The target is an antitoxin Xre/MbcA/ParS-like toxin-binding domain-containing protein from Pseudomonadota.

Target sequence: MYQAHAPKQPSNEPGFILAKATIRAATLLGITGRHLAEVIGSSESTVSRVASGERPLPPESKPGQMAALVVRIYRSLDALVGNDGDQRMRWISSYNDALHAVPKEAMLTPEGLVRVVTYLDGARALA

Starting minibinder sequence: SNRSLAELIFELFAGWIFFMISPEEAKFMLKIIRERIKEKGSPKEKEEAIKELKESYKDAKRKKKNAKSEKEKKEFEKQADEAYELLEEVKKS

Predicted structure:
Amino acid sequence: MYQAHAPKQPSNEPGFILAKATIRAATLLGITGRHLAEVIGSSESTVSRVASGERPLPPESKPGQMAALVVRIYRSLDALVGNDGDQRMRWISSYNDALHAVPKEAMLTPEGLVRVVTYLDGARALA
Amino acid sequence: SNRSLAELIFELFAGWIFFMISPEEAKFMLKIIRERIKEKGSPKEKEEAIKELKESYKDAKRKKKNAKSEKEKKEFEKQADEAYELLEEVKKS
């Protein structure tokens, strides 16, 4: 409350917005903090501080850019399977014929992460 | 350096739809986005923003339909309304 009335200080707020969204998306996808750290190229201690709200994920940083892709994966998967958490977790953890990979594992490289995002965006557009 | 309009829209609605940001944070992001809409961008930037707003609108409408409480339904409707208003603003800019 009182911080929100301070002069225009919240120009940094997008980094905390992305941090909150990323942690929620990872939780809903069934991704551990260690897995998320590897996906976004950060340490587990950094991810722990992001999860606690102590540290932002600046959207223009490399970790922030990767984190935004994790959020996009969740958004697209949510659109395809809805609020069924079990279906969502099964999809991310099961071998996918079109990707020739397990999505959760493919996400560990930048190329694989983009491939999962692109696949889900395409599937969502056809739905 | 500068984030695109589409990226700002994504960050707002992704955070907002999952109830991960405060009303004050959402209001601030909406202000930034509206200021950015008044700036002339390339046709490609405008097209990308329109695409993101359409997806955000659909996300909010889907979440409203599936919401478990009247409080959640009301929040998702507000989000959908805001995405629609921004969509119209971008189209006019």
């Amino acid at each position: 409350m009182y911080q929100a009335h301070a002069p225009k200080q919240p120009s940094n707020e997008p980094g905390f917005i992305l941090a909150k969204a990323t942690i929620r998306a990872a939780t809903l996808l069934g991704i551990t903090g260690r897995h998320l750290a590897e996906v976004i190229g950060s340490s587990e201690s950094t991810v722990s501080r992001v999860a606690s709200g102590e540290r932002p994920l600046p959207p223009e940083s490399k970790p922030g850019q990767m984190a935004a892709l994790v959020v996009r994966i969740y958004r697209s998967l949510d659109a395809l399977v809805g609020n069924d958490g079990d279906q969502r977790m099964r999809w991310i953890s099961s071998y996918n014929d079109a990707l020739h990979a397990v999505p959760k594992e493919a996400m560990l490289t930048p190329e694989g992460l983009v491939r999962v995002v692109t696949y889900l965006d395409g599937a969502r557009a056809l739905a | 350096s500068n984030r695109s309009l589409a990226e700002l829209i994504f960050e707002l609605f992704a955070g907002w739809i999952f109830f991960m940001i405060s009303p004050e944070e959402a209001k601030f992001m909406l202000k930034i986005i509206r200021e950015r809409i008044k700036e002339k961008g390339s046709p490609k930037e405008k097209e990308e923003a329109i695409k993101e707003l359409k997806e955000s609108y659909k996300d909010a409408k889907r979440k409203k339909k599936n919401a478990k409480s009247e409080k959640e339904k009301k929040e998702f409707e507000k989000q959908a309304d805001e995405a629609y208003e921004l969509l119209e603003e971008v189209k006019k800019s």

Every structure and binding outcome described here is a computational prediction rather than a measurement.

## Candidate 1: leucine at position 10

Leucine in place of the binder's Phe10 is predicted to weaken binding relative to the starting design. That design remains the parent, the best sequence so far and the basis of the next mutation. Phe10, on the binder's first helix, rests against target residues Ala68, Val71, Arg72 and Arg75. With leucine, no reliable complex is predicted. Since leucine is also nonpolar, the site probably favors the breadth of a flat ring as well as its hydrophobicity.

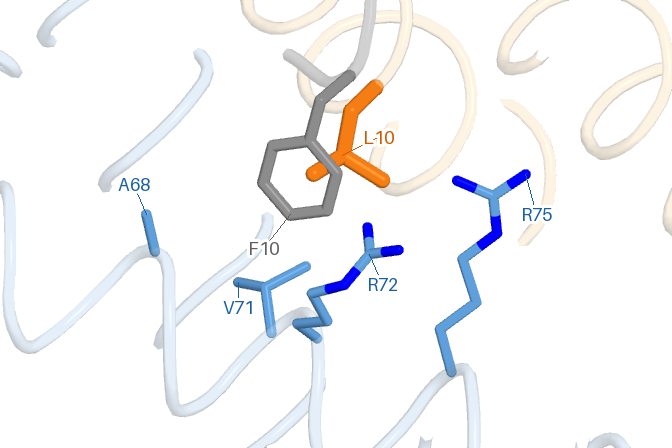
Leucine (orange, new) in place of Phe10 (gray, old), with target residues Ala68, Val71, Arg72 and Arg75 in blue. Each close-up shows one of several predicted models, with close polar atoms joined by dashes; the discussion ignores those that don't recur across predictions.

## Candidate 2: lysine at position 18

With lysine in place of Phe18, the candidate is far inferior by the score. In the parent, this ring on the first helix lies against the target's Tyr74. The variant cannot be placed on the target with confidence, plausibly because a flexible, charged chain is a poor substitute in a contact between aromatic residues.

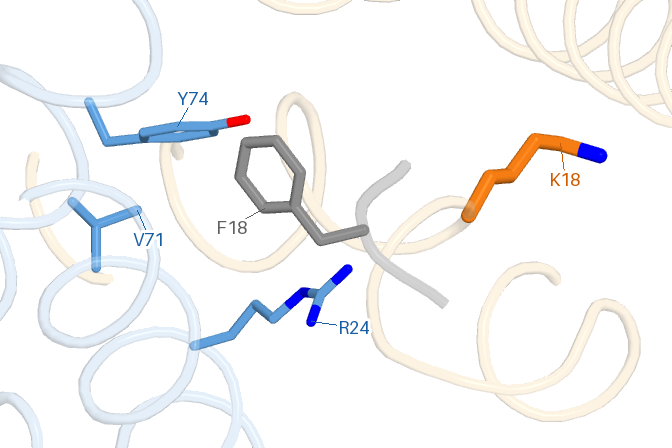
Lysine in place of Phe18, laid onto the parent's pose, with target residues Arg24, Val71 and Tyr74.

## Candidate 3: asparagine at position 15

Asparagine in place of Gly15 is predicted to weaken binding greatly. The glycine, also on the first helix, only grazes the target's Ile17 and Ala21, yet its replacement leaves no dependable binding mode. A residue can matter for the room it leaves: the lack of a side chain here probably lets the two helices approach closely.

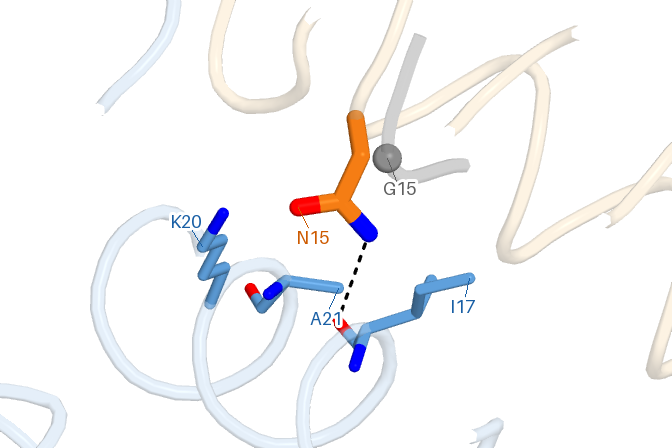
Asparagine in place of Gly15, with target residues Ile17, Lys20 and Ala21.

## Candidate 4: lysine at position 10

Putting lysine in place of Phe10 gives a candidate far inferior by the score. The ring that covers the target's Ala68 and Val71 is gone, and the arrangement of the complex becomes uncertain. Lysine would also bring a positive charge toward the target's Arg72 and Arg75, which may explain why it costs more than leucine.

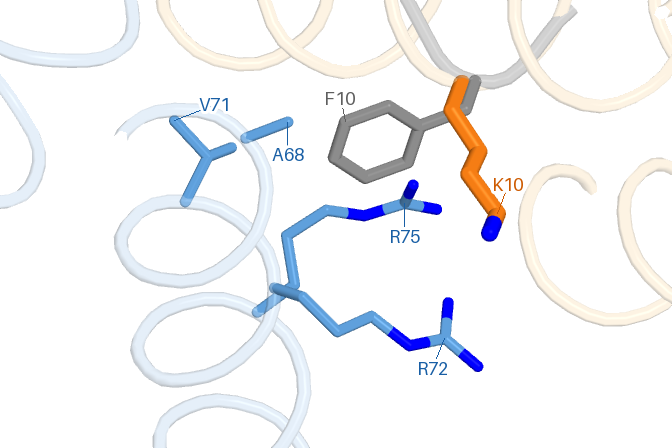
Lysine in place of Phe10, with target residues Ala68, Val71, Arg72 and Arg75.

## Candidate 5: tyrosine at position 62

Tyrosine in place of Arg62 is predicted to weaken binding. From the binder's third helix, the arginine forms a salt bridge with the target's Asp78 and touches Ala79, although it sits near the like charge of target Arg124. The variant has no trustworthy pose. Losing the salt bridge appears to outweigh any relief from repulsion.

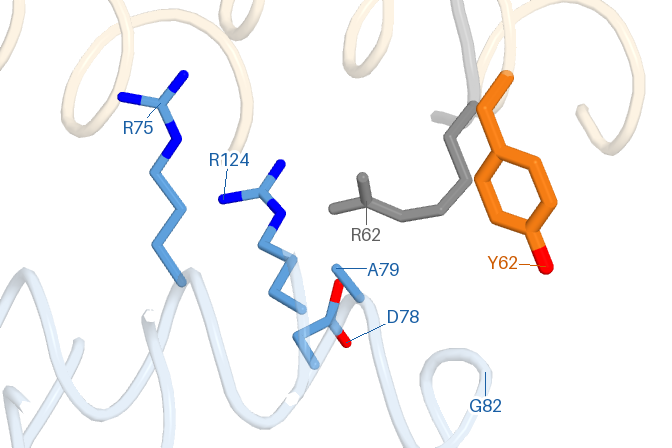
Tyrosine in place of Arg62, with target residues Arg75, Asp78, Ala79, Gly82 and Arg124.

## Candidate 6: leucine at position 24

With leucine in place of Glu24, the candidate is superior by the score and becomes the parent. The glutamate, on the binder's second helix, merely brushes the target's His5, and leucine makes no persistent contact with the target. Elsewhere, the binder's Arg3 loses its salt bridge to target Glu60. These contacts do not explain the gain.

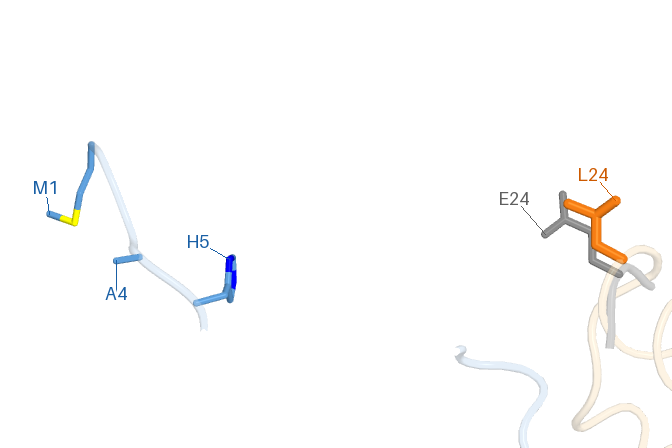
Leucine in place of Glu24, with target residues Met1, Ala4 and His5.

## Candidate 7: aspartate at position 52

Aspartate in place of Glu52 is predicted to weaken binding sharply against the new parent. Glu52 extends from the third helix to form salt bridges with the target's Arg72 and Arg75, the same arginines that the binder's Phe10 touches. Aspartate keeps the charge but is one methylene shorter, and no convincing complex results. The carboxylate probably needs glutamate's full reach.

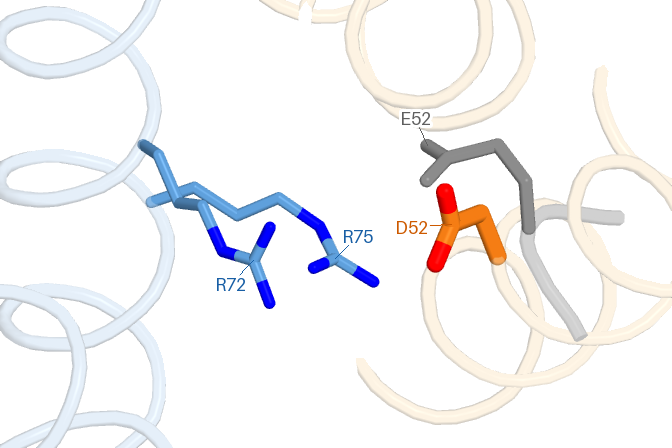
Aspartate in place of Glu52, with target residues Arg72 and Arg75.

## Candidate 8: valine at position 3

Valine in place of Arg3 is predicted to strengthen binding greatly, and it joins Leu24 in the parent. The arginine, in the binder's N-terminal loop, lies against the target's Pro14 and Pro59, whereas valine touches only Pro59.

The interface also shifts elsewhere. Binder Leu8 now meets target Pro14, and binder Phe18 reaches target Arg75 and Asp78. Meanwhile, binder Met20 loses its packing and backbone hydrogen bond with target Lys20, and binder Asp59 loses its salt bridge to Arg75. A compact residue at position 3 may let the first helix settle more snugly.

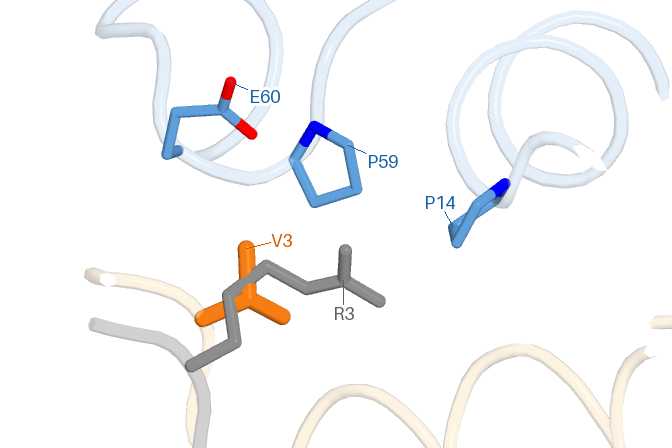
Valine in place of Arg3, with target residues Pro14, Pro59 and Glu60.

## Candidate 9: alanine at position 3

Alanine in place of Val3 leaves predicted binding essentially unchanged, and the parent keeps valine. Alanine still touches the target's Pro59, while binder Asp59 regains its salt bridge with target Arg75. A methyl group seems sufficient, suggesting that small size matters more here than valine's branched shape.

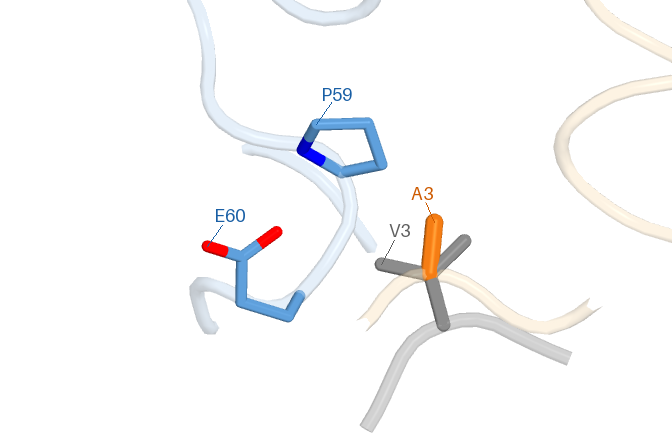
Alanine in place of Val3, with target residues Pro59 and Glu60.

## Candidate 10: arginine at position 19

Arginine in place of Phe19 is inferior by the score. At the end of the first helix, Phe19 nestles among the target's Ala21, Arg24, Ala25 and Tyr74, with a backbone hydrogen bond to Arg24. The new arginine only skims Arg24, a residue of like charge. The binder's Met20 takes up contacts with Ala21, Arg24 and Ala25, but apparently cannot make up for the ring.

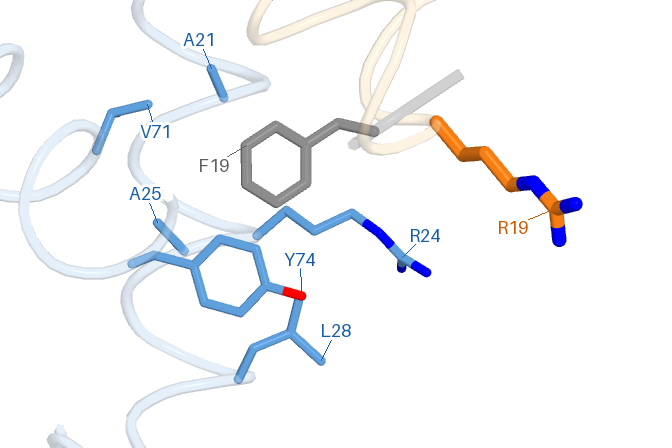
Arginine in place of Phe19, with target residues Ala21, Arg24, Ala25, Leu28, Val71 and Tyr74.

## Candidate 11: glutamine at position 55

With glutamine in place of Glu55, the candidate is level with the parent by the score and is not retained. On the third helix, a salt bridge to the target's Arg124 gives way to simple packing against it. Binder Glu7 takes over from Glu11 at target Pro59, and binder Met20 from Phe19 at target Ala21 and Arg24. The charge at position 55 seems dispensable when a similarly sized side chain remains.

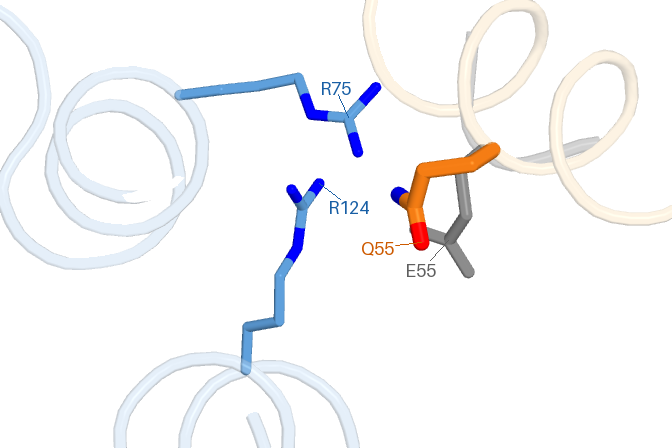
Glutamine in place of Glu55, with target residues Arg75 and Arg124.

## Candidate 12: glutamine at position 10

Glutamine in place of Phe10 is predicted to weaken binding severely. It touches the target's Arg72 and forms a hydrogen bond with Arg75, but gives up Ala68 and Val71. Nearby contacts rearrange: binder Glu11 moves from target Pro59 to Ala68, and binder Leu12 meets target Pro14 and Ile17 as binder Leu8 and Met29 leave Pro14. The hydrogen bond appears to be poor compensation for the ring's nonpolar packing.

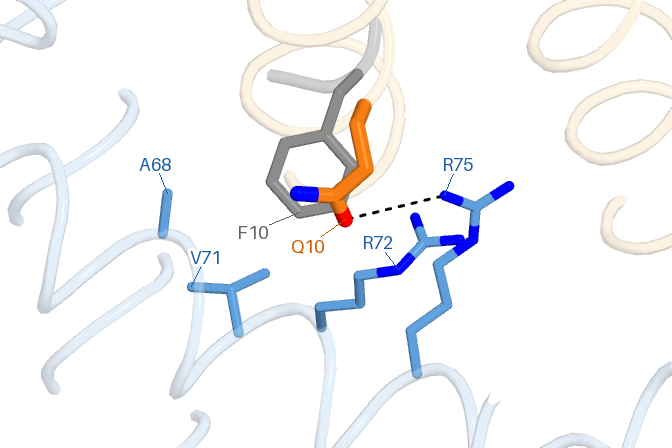
Glutamine in place of Phe10, with target residues Ala68, Val71, Arg72 and Arg75.

## Candidate 13: tryptophan at position 3

Tryptophan in place of Val3 is far inferior by the score. The large ring spreads over the target's Pro14, Pro58, Pro59 and Glu60, with a hydrogen bond to Glu60, but the binder's Phe10 loses touch with target Ala68. Bulk in this loop may disturb the seating of the first helix, so richer local contact need not mean a better interface.

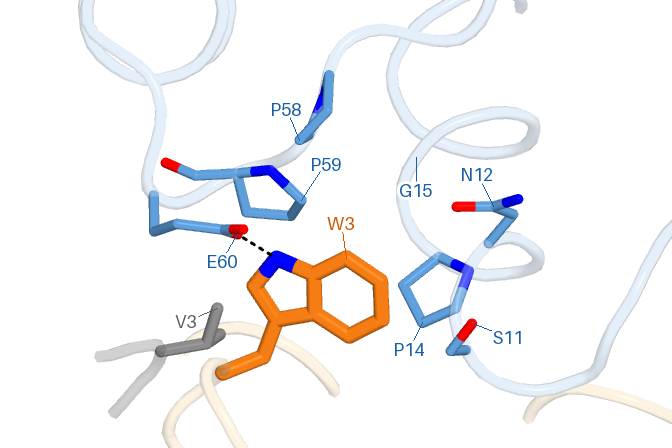
Tryptophan in place of Val3, with target residues Ser11, Asn12, Pro14, Gly15, Pro58, Pro59 and Glu60.

## Candidate 14: methionine at position 8

For methionine in place of Leu8, much weaker binding is predicted. Leucine, on the first helix, sits against the target's Pro14, whereas methionine finds no lasting partner on the target. A new hydrogen bond from binder Arg62 to the backbone of target Asp78 does not rescue the candidate. Leucine's branched shape may fit where a more flexible chain does not.

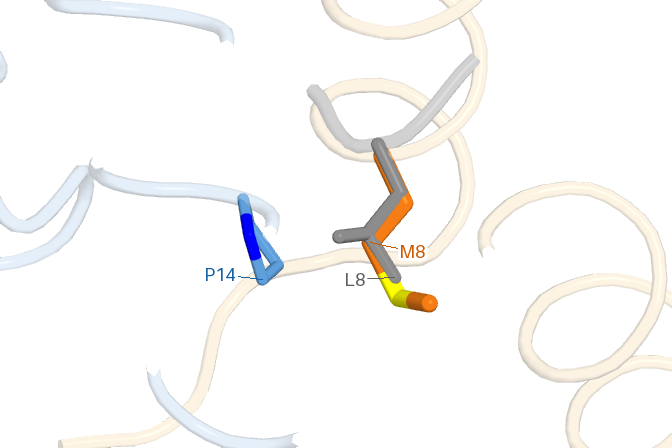
Methionine in place of Leu8, with target residue Pro14.

## Candidate 15: alanine at position 63

Alanine in place of Lys63 makes the candidate inferior by the score. The lysine, on the third helix, forms a salt bridge with the target's Asp78, while alanine has no stable contact across the interface. Together with the result at binder position 62, this suggests that Asp78 is best met by both positive side chains.

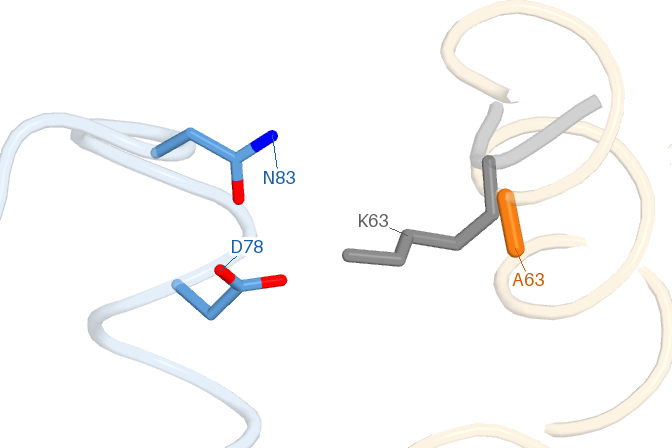
Alanine in place of Lys63, with target residues Asp78 and Asn83.

## Candidate 16: glutamate at position 10

Glutamate in place of Phe10 is predicted to weaken binding greatly. It forms salt bridges with the target's Arg72 and Arg75, but abandons Ala68 and Val71. Among other shifts, binder Asp59 trades packing on Arg75 for a salt bridge, and binder Glu11 leaves target Pro59. Even complementary charge seems unable to replace the ring, perhaps because a carboxylate is costly to withdraw from water beside a nonpolar patch.

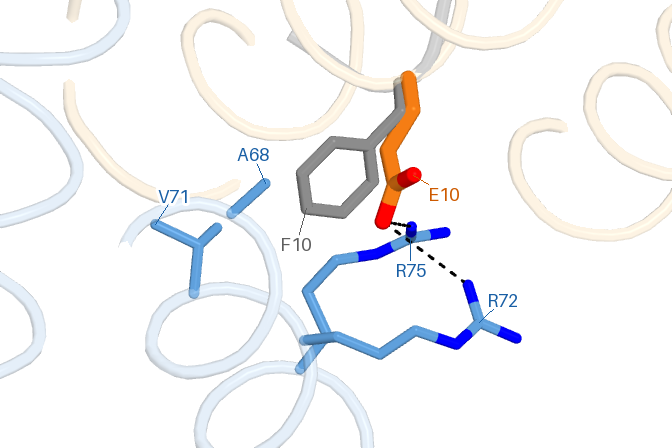
Glutamate in place of Phe10, with target residues Ala68, Val71, Arg72 and Arg75.

## Candidate 17: lysine at position 3

With lysine in place of Val3, the candidate falls far below the parent by the score. Valine rests on the target's Pro59, but the lysine variant yields no reliable structure of the complex from which to read contacts. Its result fits those for arginine and tryptophan: long or bulky side chains appear to suit this position poorly.

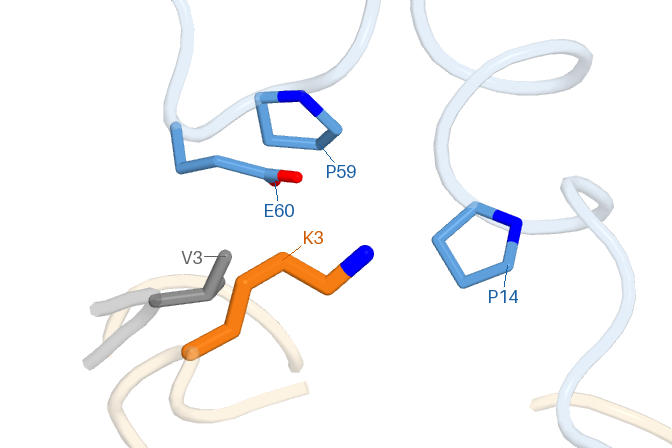
Lysine in place of Val3, with target residues Pro14, Pro59 and Glu60.

## Candidate 18: leucine at position 52

Leucine in place of Glu52 brings a large predicted loss of binding. An uncharged side chain cannot keep the salt bridges to the target's Arg72 and Arg75, and the binder's placement becomes uncertain. Read alongside the aspartate variant, this suggests that the position needs both negative charge and sufficient length.

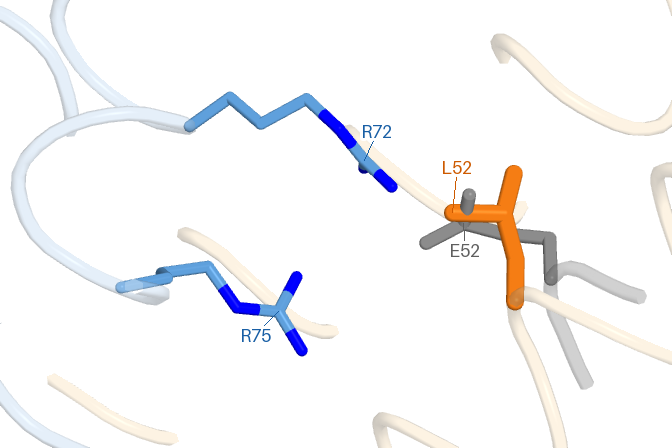
Leucine in place of Glu52, with target residues Arg72 and Arg75.

## Candidate 19: isoleucine at position 11

Isoleucine in place of Glu11 is predicted to strengthen binding, and the mutation is kept. On the first helix, glutamate touches only the target's Pro59, while isoleucine holds that contact and adds Pro14 and Ile17. Binder Arg62 also gains a hydrogen bond to the backbone of target Asp78. A branched hydrocarbon probably matches the nonpolar surface around the prolines better than a carboxylate does.

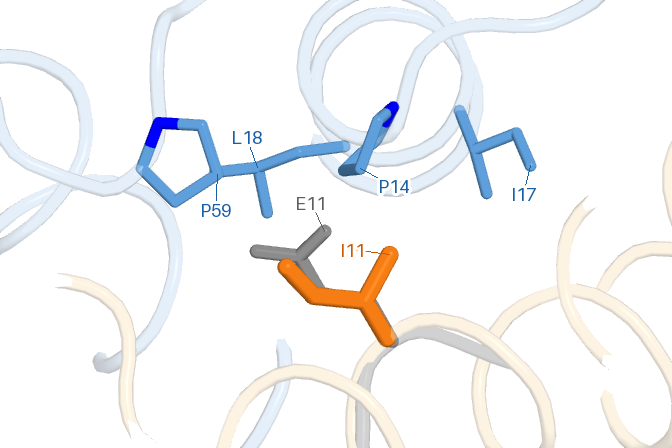
Isoleucine in place of Glu11, with target residues Pro14, Ile17, Leu18 and Pro59.

## The resulting design and what the predictions favor

Candidate 19, which carries Val3, Ile11 and Leu24, is the best overall. It is far superior to the starting design by the score, and its interface is predicted with confidence.

Final sequence: SNVSLAELIFILFAGWIFFMISPLEAKFMLKIIRERIKEKGSPKEKEEAIKELKESYKDAKRKKKNAKSEKEKKEFEKQADEAYELLEEVKKS

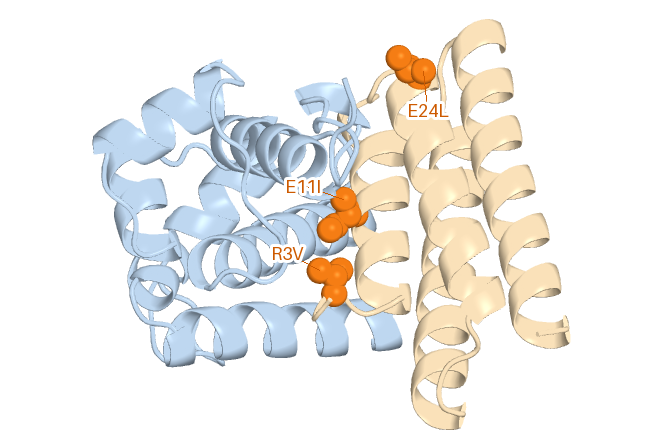
The whole final complex, with the target in pale blue, the binder in pale orange and the side chains that differ from the start as orange spheres.

The predictions favor a closely fitted, largely nonpolar face on the binder's first helix. Phenylalanine is preferred at position 10, against target Ala68, Val71, Arg72 and Arg75, over every aliphatic, polar or charged replacement tried. Phe18 and Phe19, both touching target Tyr74, fare better than positively charged substitutes. Branched hydrocarbons at positions 8 and 11 suit the patch formed by target Pro14, Ile17 and Pro59. Small residues matter too: glycine at position 15, and valine or alanine at position 3. Leucine is favored at position 24 for reasons the contacts do not reveal.

On the third helix, the predictions favor well-placed charges: Glu52 facing target Arg72 and Arg75, and Arg62 and Lys63 facing target Asp78. The charge at binder position 55 appears optional. The changes to avoid are adding bulk at positions 3 or 15, trading the aromatic rings for polar groups, replacing Leu8 with methionine, shortening or neutralizing Glu52, and removing either positive charge opposite the target's Asp78.